# Reading an antibody interface with a DUF2132 protein

Our target was a bacterial DUF2132 domain-containing protein. The site spanned helices and neighbouring loops, and the binder was an antibody Fv.

Target sequence: MISKDPKKDGLAGRVTKLKDSEQRNNPLHGVRLDAILEELVAKLGWEELGKKINIRSFNYDPSIKSSLAFLRKTPWAREKVEQLYLRVIKK

Starting binder: VH: QVQLVQSGAEVKKPGASVKVSCKASGYTFTDYFIHWVRQAPGQGLEWMGYILPDSGNTKYNEKFKGKATMTSDTSASTAYMELSSLRSDDTAVYYCARLKRNEFHPLDYWGQGTTVTVSS VL: DIVMTQSPSTLSASVGDRVTITCKASQSIYNYLAWYQQKPGKAPKLLISLASTLRSGVPSRFSGSGSGTEFTLTISSLQPDDFATYFCQQFLLSPETFGQGTKLEIK

The two are predicted to dock like this:
Amino acid sequence: MISKDPKKDGLAGRVTKLKDSEQRNNPLHGVRLDAILEELVAKLGWEELGKKINIRSFNYDPSIKSSLAFLRKTPWAREKVEQLYLRVIKK
Amino acid sequence: QVQLVQSGAEVKKPGASVKVSCKASGYTFTDYFIHWVRQAPGQGLEWMGYILPDSGNTKYNEKFKGKATMTSDTSASTAYMELSSLRSDDTAVYYCARLKRNEFHPLDYWGQGTTVTVSS
Amino acid sequence: DIVMTQSPSTLSASVGDRVTITCKASQSIYNYLAWYQQKPGKAPKLLISLASTLRSGVPSRFSGSGSGTEFTLTISSLQPDDFATYFCQQFLLSPETFGQGTKLEIK
């Protein structure tokens, strides 16, 4: 079954605002980034995680500490990790 | 002050092996990966892999798995790369370079390079 | 693997010229781009990290810009010491990859 994500198709700002408003109740609200990463590593292991998100932090002697340091500074990477968590843990 | 000093040039015949050394000084050896990068004559730079001397952990570019073996001796602050079953297309300059552990930085200090020539 | 493509491959210029070298990534690497200078018979030397951050000790005539997939290295007034080959490198995604190089020659 192919899951269908809402499309961000570059519509007018009203549509963008509506989607942002609808996502204010983020299912990750109150979920700490360290907990997300720990669960992903426990379920997938570093090798599989590094294949799914091939950033250097997950491939070069990865650890929770070093990966958190990078993810906290890097919003786009944090978002990739959070989306993977929703796909793998919450499904 | 930071230095990576590599072993001297080598001339080898096809089928032989070579072990290149990279001695580090001026910094805490175990705080940095040692990466190996090759440059064939007139060519660009190719990342080969790394070793983290603290743990001995390695990662190889798929292209060089089975060709290269990376090791280190922490007491001597020295990293090594051995190339096996040499062929003429292994002729290149091989560099070691350091990469800061646990941070996202590029290769800031390089060894002077070791020329390996494979000819009959 | 991410392909890094530099242009031009060779650039001829005179002392005092302003020169620009371009590097393109096959997918977004954000600002995780480094520039290196290499003189014949010597190891590469790091000039710029994170697309635009000059390494300590590198002359201010060197500057870098860009993000995403397109990056430039600029030398505002070429000096005799600047004739060399220049490489870009992405250091975000594994494996790290280098551009093929741009040889900057005296005209």

All structures here were computed rather than measured, and each edit's effect was inferred from those predictions. Numbering is sequential along each chain.

At the start, the heavy chain gathered around target Y60 and D61, the light chain covered target N54, I55 and W76, and both reached target R56 and F70. Each mutant was compared with its parent sequence, the best design up to that point.

## Around target N54, Y60 and D61

After heavy-chain L52N and light-chain L93S, predicted binding improved greatly. Heavy-chain L52 had only rested against target D61, whereas asparagine also hydrogen-bonded to it. Heavy-chain S55 gained a bond to the same aspartate, while heavy-chain R101 lost its salt bridge there. Light-chain S93 gave up leucine's contact with target I55 but stayed against target N54 and bonded to its backbone.

Small polar groups probably suited these polar partners, though we cannot divide the credit. This mutant became the parent sequence.

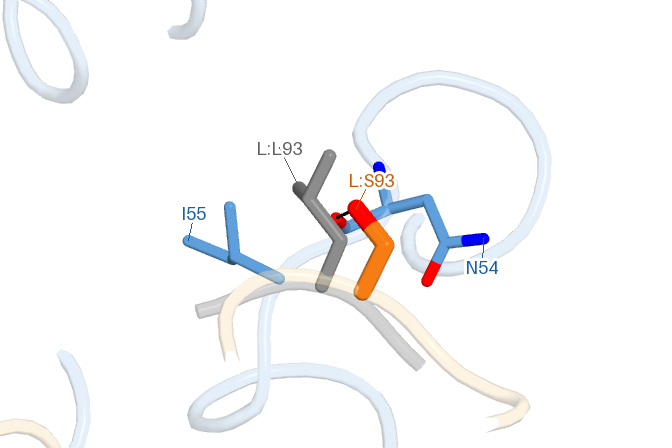
Light-chain L93S beside target N54 and I55, with the old side chain gray, the new one orange and target residues blue. Each close-up shows one of several predicted models, with close polar atoms joined by dashes; the discussion ignores those that don't recur across predictions.

Consider heavy-chain Y50R/H105W with light-chain E96L: predicted affinity fell sharply. The mutant could not be placed reliably, leaving only the old contacts to reason from. Heavy-chain Y50 had lain against target Y60, and the backbone of heavy-chain H105 had bonded to target R56. Light-chain E96 had made a salt bridge to target R56 and a hydrogen bond to Y60, neither possible for a leucine side chain.

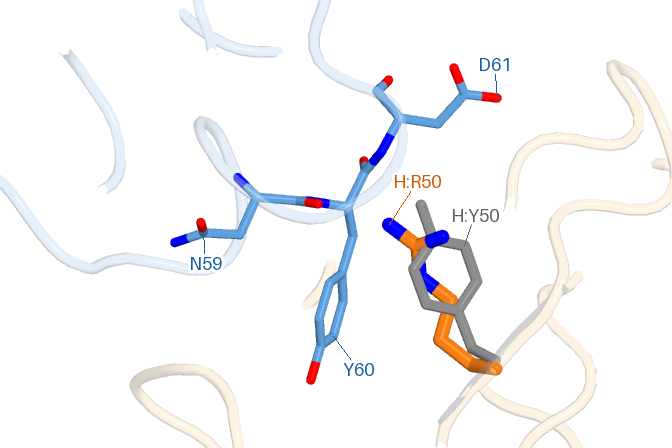
Heavy-chain Y50R laid onto the parent's pose, near target N59, Y60 and D61.

## The face around target R56, F70 and W76

The mutant with heavy-chain S55H/E103W and light-chain Y32I was predicted to perform far worse than the parent sequence. Heavy-chain E103 had only grazed target R56, while tryptophan reached R56, S57, Y60 and F70. But heavy-chain position 55 lost its bond to target D61, and light-chain position 32 kept target W76 while losing F70. Those losses may have outweighed the added packing.

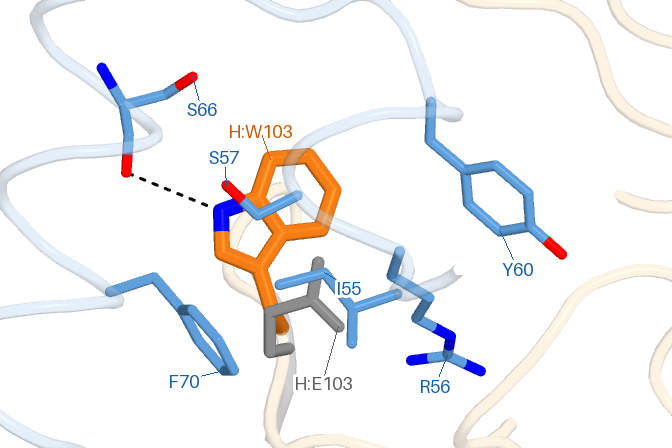
Heavy-chain E103W among target R56, S57, Y60 and F70.

Now, with heavy-chain E103D and light-chain Y30G/Y32A, modelled binding got much worse. No dependable pose emerged. Both light-chain tyrosines had leaned on target W76, and Y32 on target F70 too. Removing their rings plausibly mattered more than shortening a glutamate that hardly met the target.

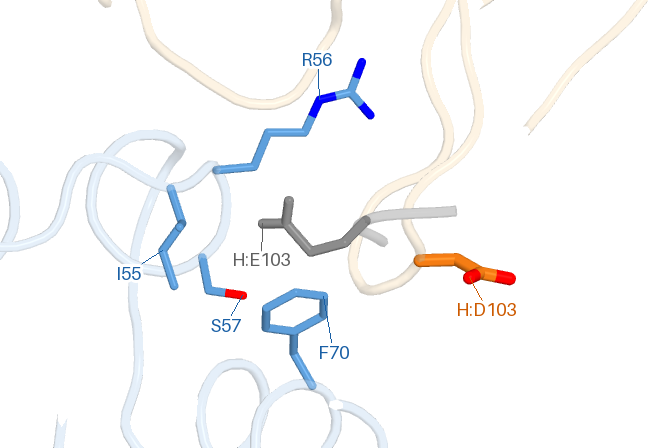
Heavy-chain E103D laid onto the parent's pose, near target R56, S57 and F70.

Heavy-chain Y50D with light-chain L92F/S93G was expected to weaken binding severely. Its placement was uncertain. Aspartate put a charge where tyrosine had met target Y60 and the backbone of acidic D61, and glycine removed the hydroxyl beside target N54. Either might have hurt, as might a bulkier replacement for the leucine against target W76.

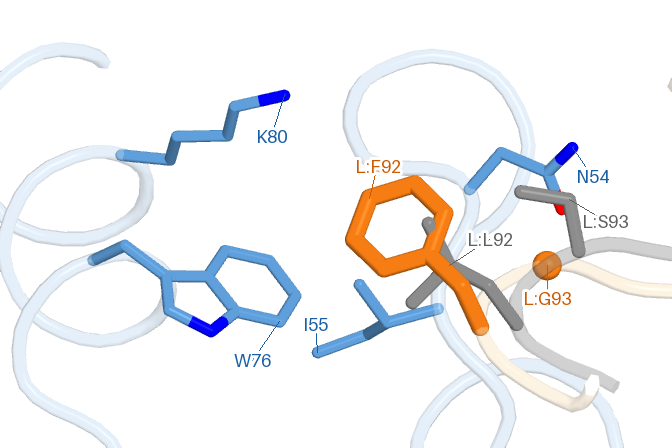
Light-chain L92F/S93G with target N54, I55, W76 and K80.

After heavy-chain F33Y and light-chain F91W, predicted binding was greatly reduced. Heavy-chain F33 had touched target Y60 and D61, and light-chain F91 had sat against target R56. Both edits enlarged an aromatic side chain, so crowding was possible, but there was no trustworthy structure to show it.

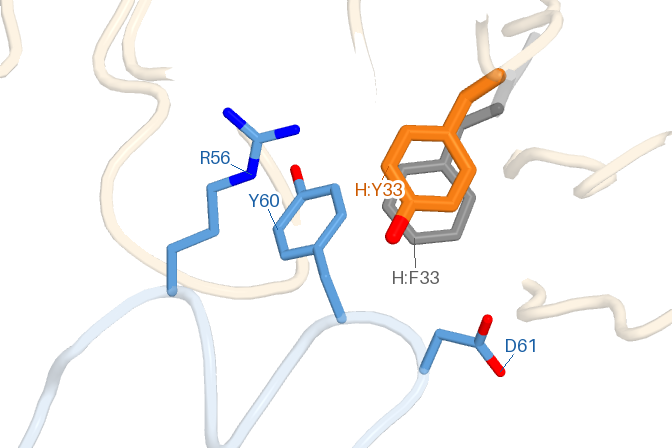
Heavy-chain F33Y with target R56, Y60 and D61.

Take heavy-chain K59Q/N102W/E103L: computed affinity dropped far below that of the parent sequence. The lysine had lain along target N59 and Y60, whereas the other two residues had made little or no steady contact. With the new pose unresolved, the contacts did not explain so large a drop.

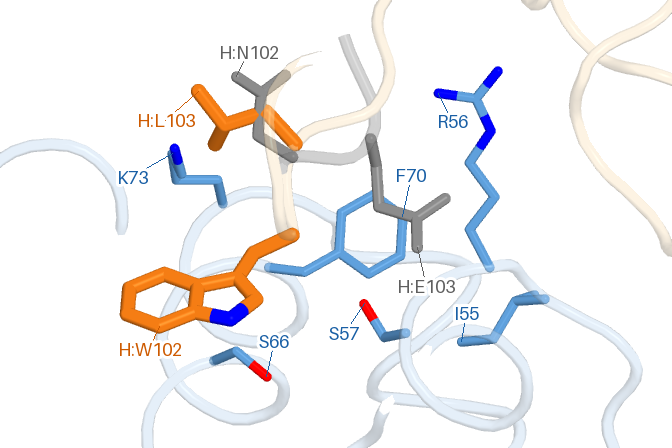
Heavy-chain N102W/E103L laid onto the parent's pose, near target R56, S66, F70 and K73.

The mutant carrying heavy-chain F104L and light-chain Y32W fared much worse in the prediction. Both original rings had met target F70, and the tyrosine also met target W76. Reshaping them together may have spoiled that fit, although the new arrangement remained uncertain.

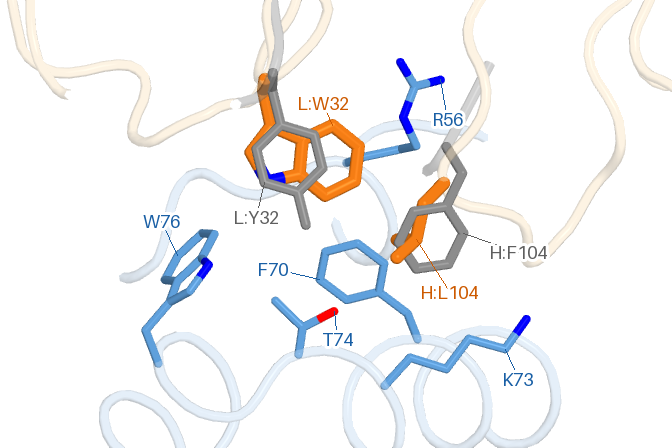
Light-chain Y32W and heavy-chain F104L with target F70, K73 and W76.

When it came to heavy-chain S55F with light-chain Y30L/Y32R, predicted binding got far worse. The antibody found no convincing placement. Phenylalanine could not supply serine's bond to target D61, and both light-chain rings against target W76 were gone, so the damage may have been shared.

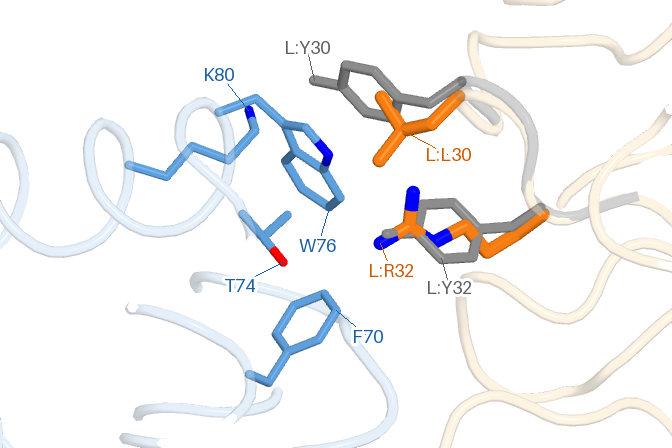
Light-chain Y30L/Y32R laid onto the parent's pose, near target F70, T74 and W76.

## The third heavy-chain loop and its surroundings

Heavy-chain E103Y with light-chain L50D was expected to improve binding. Where glutamate had merely brushed target R56, tyrosine settled against R56, S57, Y60, S66 and F70. It also hydrogen-bonded to target S66 and the backbone of Y60.

Light-chain position 50 made no steady contact before or after. A ring tipped with a hydroxyl was therefore the likelier contributor, though it was not tested alone. Both edits entered the parent sequence.

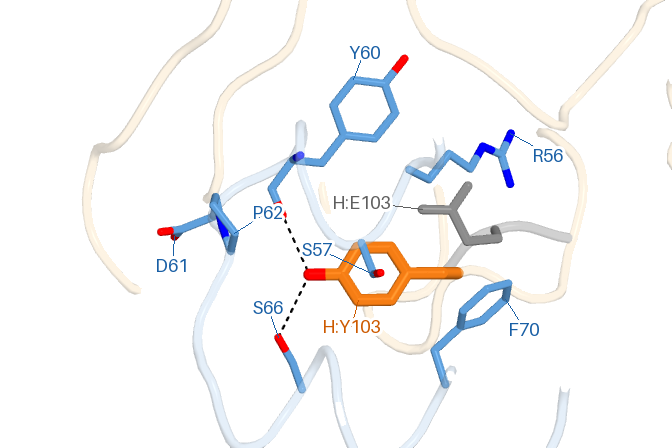
Heavy-chain E103Y among target R56, S57, Y60, S66 and F70.

After heavy-chain Y50I/L99A/F104D, predicted binding improved. Aspartate kept the contact with target F70 and turned simple packing against target K73 into a salt bridge. Isoleucine still met target Y60 but lost tyrosine's bond to the D61 backbone, and alanine surrendered most of leucine's contact with target R56 and Y60.

Elsewhere, heavy-chain K59 gained a bond to target N59, and a few packing contacts disappeared. The new polar pairings may have repaid those losses. All three edits were carried forward.

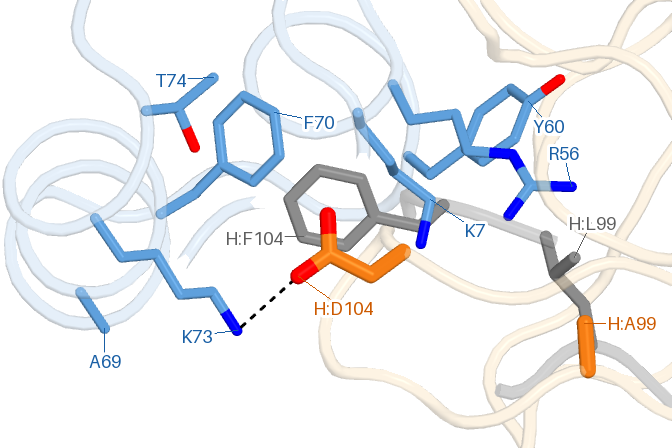
Heavy-chain L99A/F104D with target R56, Y60, F70 and K73.

Consider heavy-chain Y103W with light-chain L92N: modelled affinity was greatly lowered. Tryptophan gained a backbone bond to target R56 but lost both of tyrosine's hydrogen bonds and its packing on target Y60 and F70. Asparagine only skimmed target W76, and light-chain positions 91 and 92 both lost their backbone bonds to target R56. Both chains seemed to have loosened their hold.

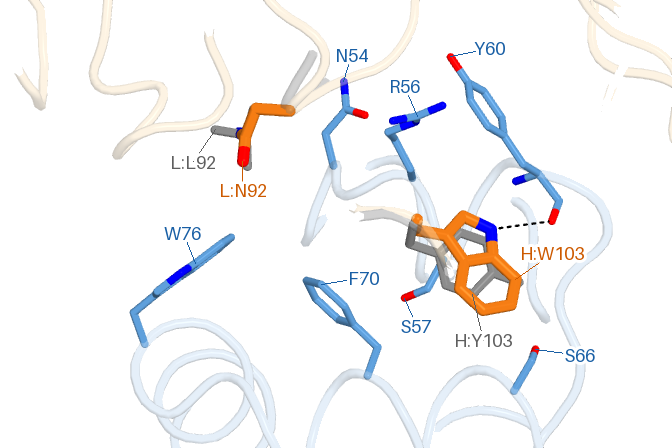
Heavy-chain Y103W and light-chain L92N with target R56, Y60, S66, F70 and W76.

The heavy-chain N52R/N102Y/Y103Q mutant was predicted to perform far below the parent sequence. It had no reliable pose. Heavy-chain N102 had scarcely reached target F70 and K73, so the likelier costs were losing the compact partner for target D61 and the well-surrounded ring at heavy-chain position 103.

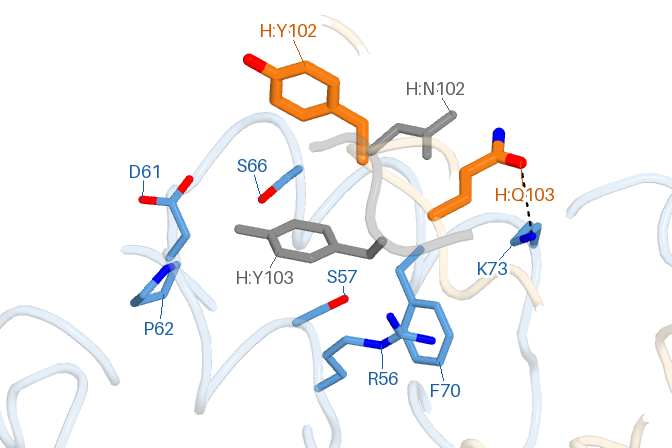
Heavy-chain N102Y/Y103Q with target R56, S66, F70 and K73.

## The charges at target R56 and K73

Now, for light-chain Y32H/L92H/E96D, computed binding got much worse. Yet both histidines still touched target W76, and aspartate retained the salt bridge to target R56 and hydrogen bonding to Y60. Glutamate's packing on target Y60 was lost and the pose shifted, perhaps to accommodate the shorter acid. The contacts alone did not account for the size of the loss.

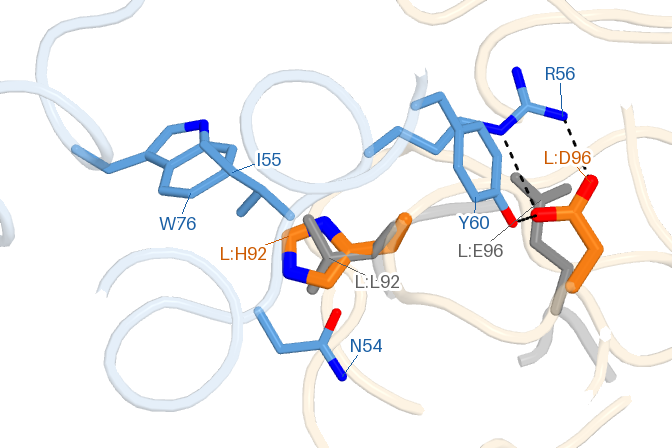
Light-chain L92H/E96D with target R56, Y60 and W76.

Heavy-chain D104Q with light-chain D50Q was expected to weaken binding. Heavy-chain Q104 touched target R56 and F70 but lacked the salt bridge to K73, while light-chain position 50 still had no steady contact. The pose moved, and heavy-chain Y103 lost its packing on target R56 and S57 and its bond to the Y60 backbone. The charge pair may thus have helped to seat the loop.

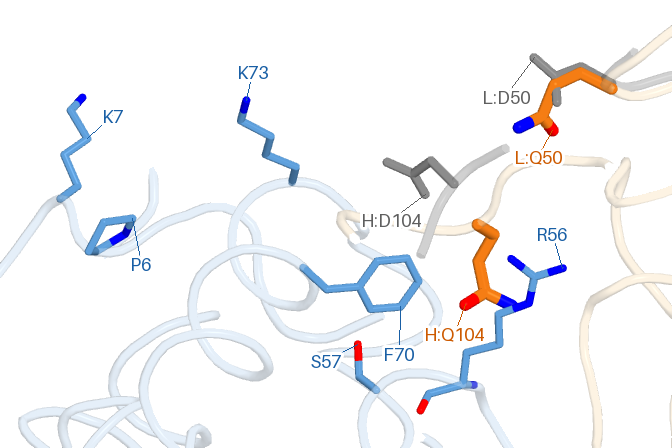
Heavy-chain D104Q and light-chain D50Q with target K7, R56, F70 and K73.

## The whole interface

The best design combined heavy-chain Y50I/L52N/L99A/E103Y/F104D with light-chain L50D/L93S. It was predicted to bind far better than the start, with a confidently modelled interface.

Final binder: VH: QVQLVQSGAEVKKPGASVKVSCKASGYTFTDYFIHWVRQAPGQGLEWMGIINPDSGNTKYNEKFKGKATMTSDTSASTAYMELSSLRSDDTAVYYCARAKRNYDHPLDYWGQGTTVTVSS VL: DIVMTQSPSTLSASVGDRVTITCKASQSIYNYLAWYQQKPGKAPKLLISDASTLRSGVPSRFSGSGSGTEFTLTISSLQPDDFATYFCQQFLSSPETFGQGTKLEIK

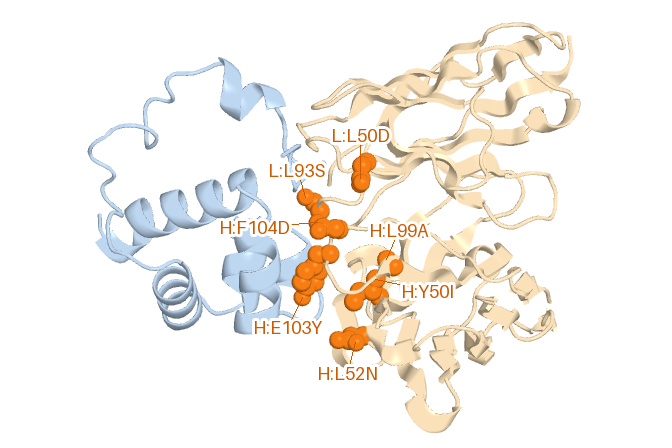
The final complex, with the target pale blue, the binder pale orange and side chains that differ from the start shown as orange spheres.

So what did this target want? The predictions favored small hydrogen-bonding side chains at its loops: heavy-chain N52, S55 and N57 around target D61, and light-chain S93 at target N54. They favored acids opposite its positive charges, with light-chain E96 at target R56 and heavy-chain D104 at target K73.

For packing, they favored heavy-chain F33, W47 and a hydrophobic residue at position 50 around target Y60, and light-chain Y30, Y32 and L92 against target W76. Heavy-chain Y103 supplied both packing and hydrogen bonds, while backbone bonds from both chains held target R56.

They disfavored mutants that replaced those light-chain tyrosines, altered light-chain E96, put a charge at heavy-chain position 50, or added bulk beside target D61. Tryptophan at heavy-chain position 103 also appeared only in poorly ranked mutants. Because the edits always came in groups, each single-position preference remained an inference.